# An antibody Fv against a Treponema DUF3010 protein

A methionine sits on a helical stretch of the target, a DUF3010 family protein from an uncultured Treponema species, with acidic residues and a β-strand nearby. The binder is an antibody Fv. All structures and outcomes here are computed, with predicted interfaces standing in for binding measurements.

Target sequence: MHIGIEVKKQEIIIVSSNAIKNDLIPGYSVKLSLDNDEISECIDFKKSLKMLFEEKQVSQISLIVGNSDSSKIRIIIEYLIQEVSYQLNILINTYSSTAIKKLKDKFAKENKVDFSDYCSRFNLKKYQENAFLVTWRYGK

Starting design: VH: EVHLVESGGALVKPGGSLKLSCAASGFTFSSYGMSWVRQTPDKRLEWVATISSSGSSTYYPDSVKGQFTISRDNAKNTLYLQMSSLKSEDTAMYYCSIFYNKRFVYWGQGTSVTVSS VL: DVLMTQTPLSLPVSLGDQASISCKSSQSPFEWTALFLIEWYLQKPGQSPKLLVYKGGIQASGVPDRFSGSGSGTDFTLKISRVEAEDLGTYYCFQNDDDKKAFGGGTKLEIK

This is the structural model for those sequences.
């Protein structure tokens, strides 16, 4: 199972996909929050990630990462995701927010459809689109 | 040892007002958020209000917004619920609870409110 | 607003049985799962409720490993691998979304 992850403030947006080549189809979507930077909250966040990744048999992650201007909470969330992926031997690729725009343009050119219009077929909400897009076949 | 003791429950007529209290001990009260949760006679549970540790933020469901007011006095280690315009639907056992990391981690024994014409 | 539908209303068991309690959220099934917003509470007869499980599956302090939570989509489950006498009472699921907090209607776990 391939998942894409976007960090928005204190929460992550997860969208799963069957991103094996030509047919990008969403599976499920999850929200998860890191409410503060206390150790106990970070431990619980990792437990939730491990539960999800094991239960859904996640084998690949595409993570949208922030720039040097990222908040403390965002940096912690990105680190915890990468730590859990390493512990579980899950392949993880990272993408900058700038790369998302290029990826949308590539999708439109290759598939002859705007990505937002493509997402409407599945009743995806706007906030889910970037996490879904990053599961599209381009890794690091 | 953590103790939460609710008081002030009574029989009131519709349209009446009532103020509940919750006396806290055994923990640093000012460091924790607090909530009120009620249990109706049919055993259903309903979240009623939450207040931040400092008292600066309060949260309510739409069903009681504008009708109930949660407050706290950190110097007295006391949580309050001011209820107004009471209706028969407000008949319940009212519990106070410690709201830690967005969870109801400890509950008092409750105080009974009956609204009857 | 969110509605939490709990089934069954009553679950008779023998001691040592596995028990399974279901809870369903009224939220849109595709948009996201609420699994990590799900908590489970136990109210024993004559007592106030106590937290058992939070964030879908993390046991609260002092809760035995025989309690496990899971879910997919809008459907959530609490499992008790071997029911003991101390487990009897009414179980409530709870969806903890900032301003959209809702309890299920409860499931009474009782001896056959």
């Amino acid at each position: 199972m391939h998942i894409g992850i976007e960090v928005k403030k204190q929460e992550i947006i997860i969208v799963s996909s069957n991103a094996i080549k030509n047919d990008l189809i969403p599976g499920y979507s999850v929200k998860l929050s890191l409410d503060n930077d206390e150790i106990s909250e970070c431990i619980d966040f990792k437990k939730s990630l491990k539960m999800l990744f094991e239960e859904k048999q996640v084998s690949q992650i595409s993570l949208i990462v922030g720039n040097s201007d990222s908040s403390k909470i965002r940096i912690i969330i990105e680190y915890l995701i990468q730590e859990v992926s390493y512990q579980l031997n899950i392949l993880i690729n990272t993408y900058s927010s700038t790369a998302i725009k290029k990826l949308k343009d590539k999708f439109a050119k290759e598939n002859k459809v705007d990505f937002s219009d493509y997402c409407s077929r599945f009743n995806l909400k706007k906030y889910q689109e970037n996490a879904f897009l990053v599961t599209w076949r381009y890794g690091k | 040892e953590v103790h939460l003791v609710e008081s002030g429950g009574a029989l009131v007529k519709p349209g009446g007002s009532l103020k509940l209290s919750c006396a806290a001990s055994g923990f640093t009260f000012s460091s924790y958020g607090m909530s009120w949760v009620r249990q109706t006679p049919d055993k259903r549970l309903e979240w009623v209000a939450t207040i931040s540790s400092s008292g600066s933020s309060t949260y309510y469901p739409d069903s009681v917004k504008g009708q109930f007011t949660i407050s706290r006095d950190n110097a007295k280690n006391t949580l309050y619920l001011q209820m107004s315009s009471l209706k028969s639907e407000d008949t319940a056992m009212y519990y106070c609870s410690i709201f830690y990391n967005k969870r109801f981690v400890y509950w008092g024994q409750g105080t009974s409110v009956t609204v009857s014409s | 607003d969110v509605l939490m539908t709990q089934t069954p209303l009553s679950l008779p068991v023998s001691l040592g049985d596995q028990a399974s309690i279901s809870c369903k959220s009224s939220q849109s099934p595709f948009e996201w799962t609420a699994l990590f917003l799900i908590e489970w509470y136990l109210q024993k007869p004559g007592q106030s409720p106590k937290l058992l499980v939070y964030k879908g599956g993390i046991q609260a302090s002092g809760v035995p490993d025989r309690f496990s939570g899971s879910g997919s989509g809008t459907d959530f489950t609490l499992k008790i691998s071997r029911v003991e006498a101390e487990d009897l009472g009414t179980y409530y699921c709870f969806q903890n979304d900032d301003d959209k907090k809702a309890f299920g209607g409860g499931t009474k776990l009782e001896i056959k």

H: and L: mark the binder's heavy and light chains, and target residues have no prefix. Numbering is sequential along each chain. Each trial mutates the template, the best design so far, and is compared with it.

## Trial 1: L:F30->L

Q: What does L:F30->L do in CDR-L1?

A: The design ranks about the same. The phenylalanine rests against P26 and L124, whereas leucine only grazes S29, N123 and Q128, and L:F36 loses its packing against M51. The ring's contacts therefore seem dispensable. The template is unchanged.

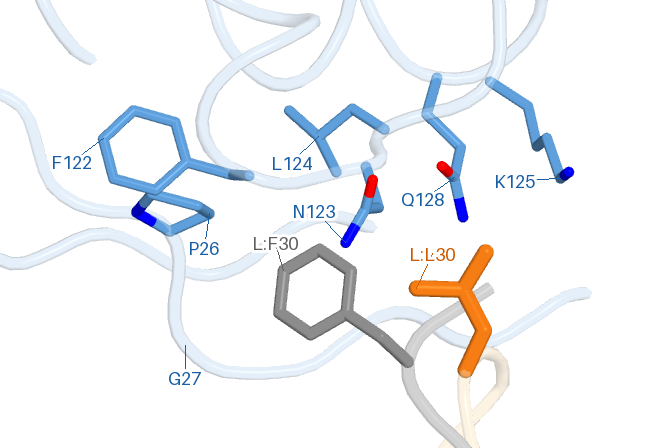
L:F30->L near target P26, N123, L124 and Q128, with the old side chain gray, the new one orange and target residues blue. Each close-up shows one of several predicted models, with close polar atoms joined by dashes; the text goes by what most predictions agree on, which may be fewer bonds.

## Trial 2: L:F36->R

Q: How does the design fare with L:F36->R, also in CDR-L1?

A: It is a far poorer predicted binder. L:F36 lies against V30 and L32 on the strand and S48, M51 and L52 on the helix. The arginine variant has no reliable pose, plausibly because a charge is costly in this largely nonpolar patch. Phenylalanine stays.

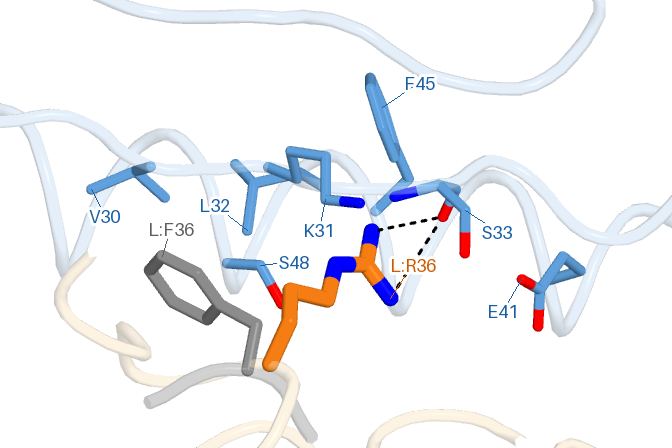
L:F36->R beside target V30, L32, F45 and S48.

## Trial 3: L:K55->L

Q: What follows from L:K55->L in CDR-L2?

A: The modelled interface deteriorates sharply. The lysine forms a salt bridge with E41 on the helix. Leucine cannot pair with a carboxylate, which may explain why the variant cannot be placed with confidence. The mutation is dropped.

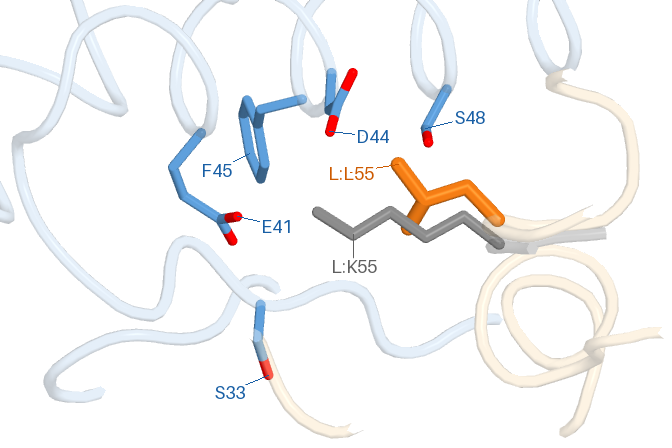
L:K55->L near target E41, D44 and S48, with the variant laid onto the template's pose.

## Trial 4: H:R103->S and L:F30->L

Q: What happens when H:R103->S in CDR-H3 accompanies L:F30->L?

A: The pair ranks far worse and is discarded. The arginine's salt bridge to D44 and the ring's packing against P26 and L124 give way to an uncertain pose. Since L:F30->L alone changes little, the lost positive charge is the likelier cause.

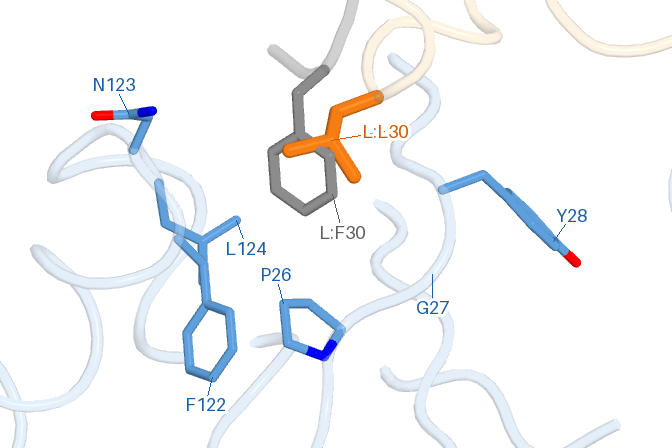
L:F30->L near target P26, Y28 and L124.

## Trial 5: H:Y100->L

Q: How does H:Y100->L in CDR-H3 compare with the template?

A: It is predicted to weaken binding. The tyrosine only brushes E38 in a target loop, yet the leucine variant has no dependable pose. So light a contact does not explain the result. The template stands.

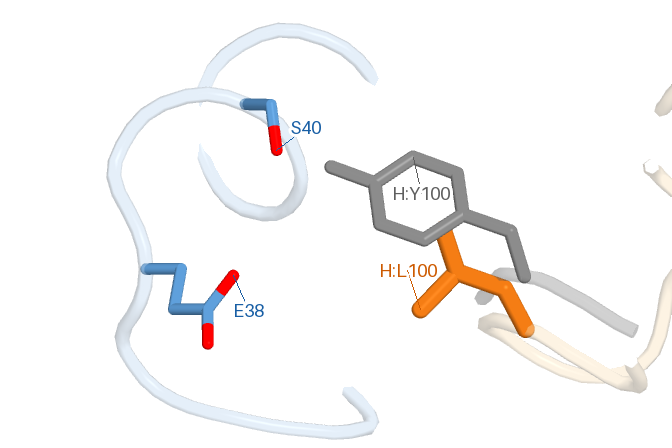
H:Y100->L near target E38 and S40.

## Trial 6: L:Y54->F

Q: What is the effect of the framework mutation L:Y54->F?

A: The variant is predicted to bind far more weakly. L:Y54 both lies against D44 and hydrogen-bonds to it. Phenylalanine keeps the ring but lacks the hydroxyl, and the pose becomes uncertain, suggesting that the hydrogen bond matters. Tyrosine is retained.

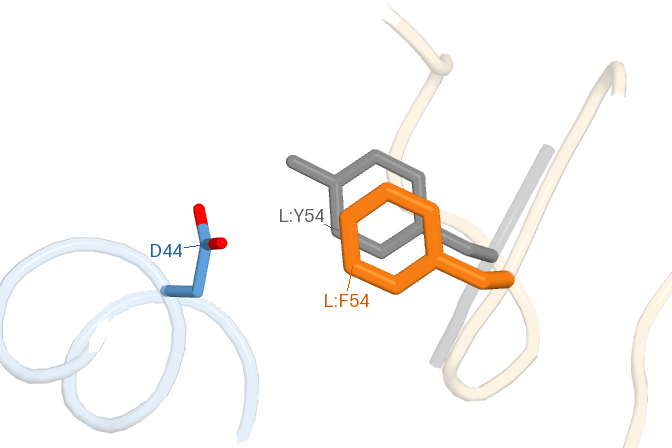
L:Y54->F beside target D44.

## Trial 7: H:Y100->K and L:F30->N

Q: What comes of combining H:Y100->K in CDR-H3 with L:F30->N in CDR-L1?

A: The design is a better predicted binder and becomes the template. The old residues graze E38 and rest on P26 and L124, respectively, while neither replacement keeps a steady target contact. Elsewhere, H:N101 gains packing against E41. Lysine may suit the acidic surroundings, but neither mutation can be credited alone.

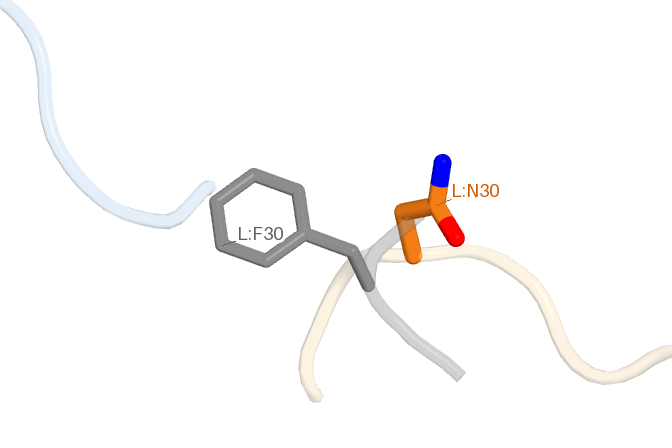
L:F30->N with the old binder laid onto the new pose and no target residue close enough to draw.

## Trial 8: L:E31->T

Q: How does the design respond to L:E31->T in CDR-L1?

A: It ranks worse. In the template, the glutamate lightly touches S29, K31 and Y127, while the shorter, neutral threonine makes no lasting contact. A weak attraction to K31 may be lost, though these contacts are thin evidence. Glutamate stays.

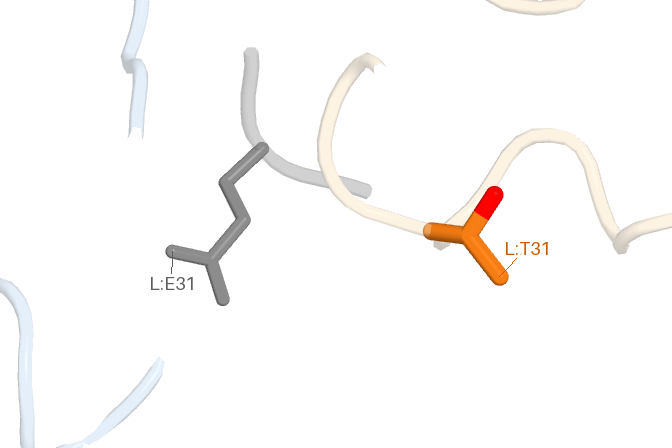
L:E31->T with the old binder laid onto the new pose and no target residue within drawing range.

## Trial 9: L:G57->S and L:I58->A

Q: What do L:G57->S and L:I58->A do together in CDR-L2?

A: The modelled interface deteriorates greatly, and both are dropped. L:G57 skims M51, and L:I58 sits against D44 and K47, but the variant has no trustworthy pose. Alanine offers less surface to the helix, and serine may crowd or constrain the loop. Either could be responsible.

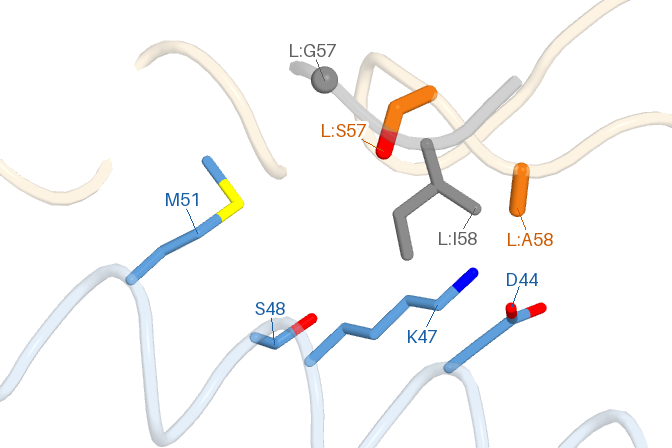
L:G57->S and L:I58->A near target D44, K47, S48 and M51.

## Trial 10: L:F36->Y

Q: Where does L:F36->Y leave the design?

A: It is predicted to weaken binding severely. The template's ring nestles against L32, S48, M51 and L52, whereas the tyrosine variant cannot be positioned reliably. Together with the arginine result, this suggests that the patch has little room for added length or polarity. The template holds.

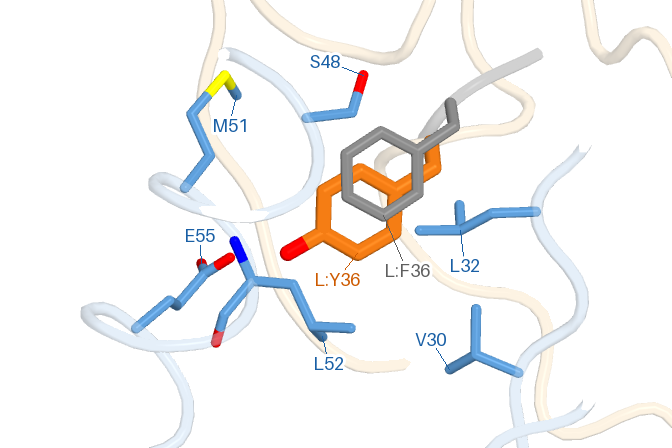
L:F36->Y among target V30, L32, S48, M51 and L52.

## Trial 11: H:K100->V and L:K55->I

Q: How do H:K100->V in CDR-H3 and L:K55->I in CDR-L2 fare together?

A: The result is a much poorer predicted binder, so both lysines stay. H:K100 has no steady target contact, while L:K55 pairs with E41. The variant's pose is unresolved. Losing that salt bridge fits the earlier leucine result, but the heavy-chain mutation may contribute too.

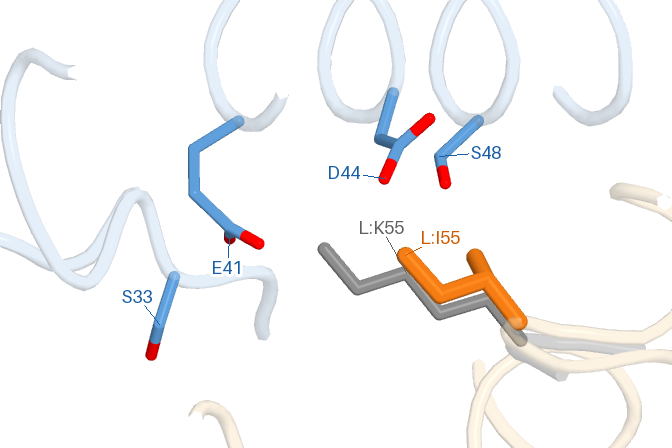
L:K55->I near target E41, D44 and S48, with the variant overlaid on the template's pose.

## Trial 12: L:L35->F

Q: What changes with L:L35->F in CDR-L1?

A: The modelled interface improves, and this variant becomes the template. Leucine and phenylalanine both just graze M51, so direct contact does not explain the gain. L:N30 acquires a hydrogen bond to S29, while L:F36 stops packing against M51. The larger ring may subtly reposition the loop.

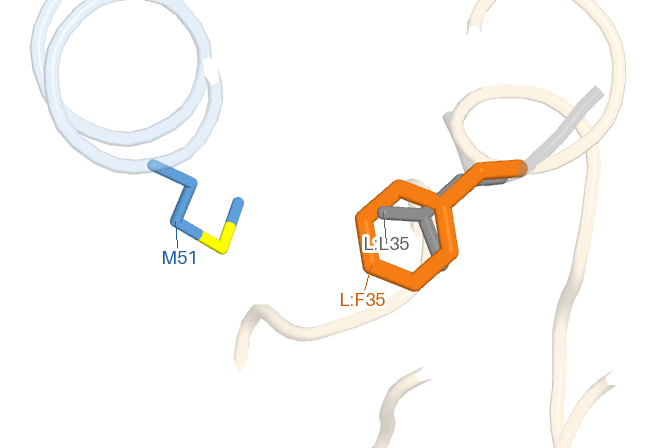
L:L35->F beside target M51.

## Trial 13: L:F36->V and L:I58->R

Q: What results from L:F36->V in CDR-L1 with L:I58->R in CDR-L2?

A: The design ranks far worse and is set aside. In the template, L:F36 meets V30, L32, S48 and L52, and L:I58 meets D44 and K47. No convincing pose emerges for the variant. Valine may underfill the patch, and arginine may be repelled by K47, but their effects cannot be separated.

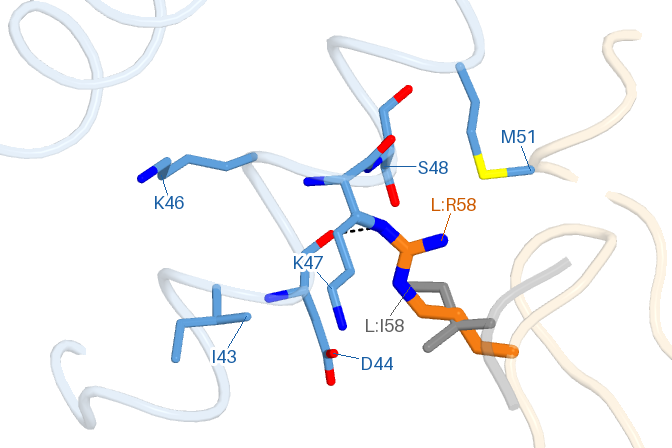
L:I58->R near target D44, K46, K47 and M51.

## Trial 14: L:K55->R and L:I58->V

Q: How does CDR-L2 respond to L:K55->R with L:I58->V?

A: The variant is predicted to bind much more weakly, and neither mutation is kept. With the pose uncertain, neither the salt bridge to E41 nor the packing against D44 and K47 can be confirmed. Arginine preserves charge and valine stays nonpolar, so shape probably matters at one or both positions.

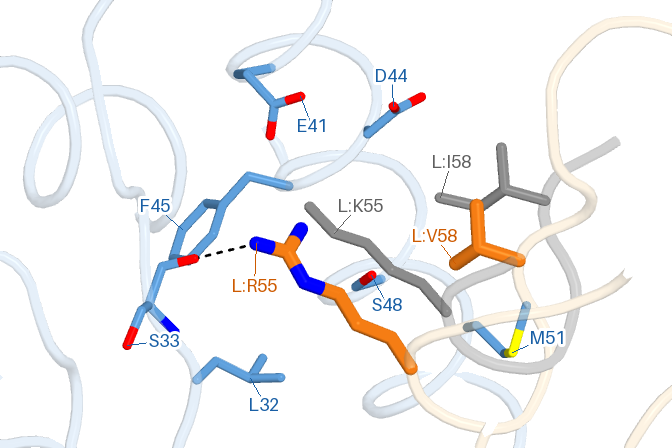
L:K55->R and L:I58->V near target E41, D44, S48 and M51.

## Trial 15: H:K102->N and L:D98->G

Q: What happens with H:K102->N in CDR-H3 and L:D98->G in CDR-L3?

A: The pair gives a poorer predicted binder and is dropped. The lysine's salt bridge to D35 dwindles to a light touch from asparagine, while L:98 has no steady target contact in either form. H:R103 gains a salt bridge to D44, but L:N30 loses its hydrogen bond to S29. The lost D35 pairing is a plausible cause, although the glycine could also matter.

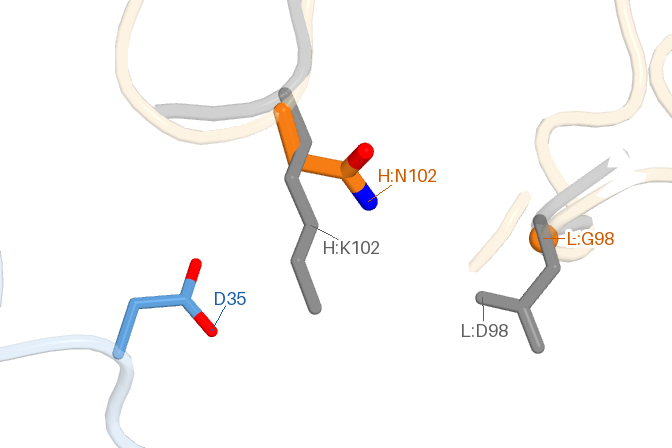
H:K102->N and L:D98->G, shown with target D35.

## Trial 16: L:T33->I

Q: What does L:T33->I do in CDR-L1?

A: The modelled interface deteriorates steeply. Threonine hydrogen-bonds to the backbone of K31 on the strand, whereas isoleucine merely rests against that residue. The bond from L:N30 to S29 also disappears. Nonpolar contact apparently cannot replace these polar links, and threonine stays.

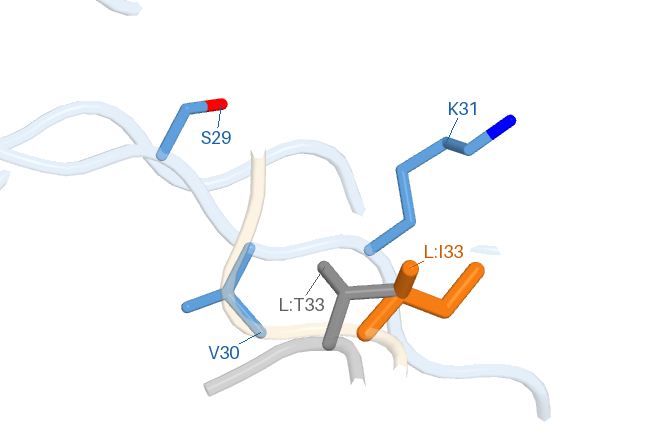
L:T33->I beside target S29, V30 and K31.

## The final design

The best design is the trial 12 template, carrying H:Y100->K, L:F30->N and L:L35->F. It ranks far better than the start, and its predicted interface is moderately confident.

Final design: VH: EVHLVESGGALVKPGGSLKLSCAASGFTFSSYGMSWVRQTPDKRLEWVATISSSGSSTYYPDSVKGQFTISRDNAKNTLYLQMSSLKSEDTAMYYCSIFKNKRFVYWGQGTSVTVSS VL: DVLMTQTPLSLPVSLGDQASISCKSSQSPNEWTAFFLIEWYLQKPGQSPKLLVYKGGIQASGVPDRFSGSGSGTDFTLKISRVEAEDLGTYYCFQNDDDKKAFGGGTKLEIK

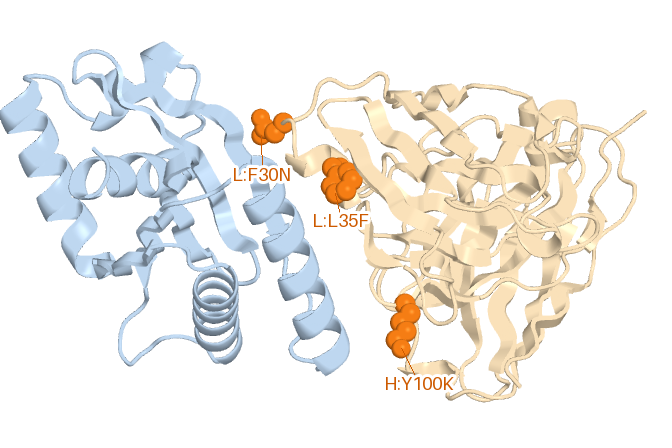
The final complex, with the target pale blue, the binder pale orange and the side chains that differ from the start as orange spheres.

## What this target wants from a binder

The predictions favor phenylalanine at L:36, against V30, L32, S48 and L52, with no added charge or hydroxyl. L:W32 adds neighboring nonpolar contact, though it is untested. Along the strand, they favor small polar side chains, with L:T33 bonding to the K31 backbone and L:N30 to S29.

The acidic residues appear to want positive charges and hydrogen-bond donors. In the final model, L:K55 and H:R103 pair with E41, H:K102 pairs with D35, L:Y54 bonds to D44, and H:N101 bonds to N36 and E41. Isoleucine at L:58 rests against D44 and K47, although its evidence comes only from paired mutations.

The predicted gains arise at the margins, from phenylalanine at L:35 and from lysine at H:100 combined with asparagine at L:30. The models favor exploring such positions while keeping L:E31, and they disfavor removing the interface's positive charges or the hydroxyls of L:Y54 and L:T33.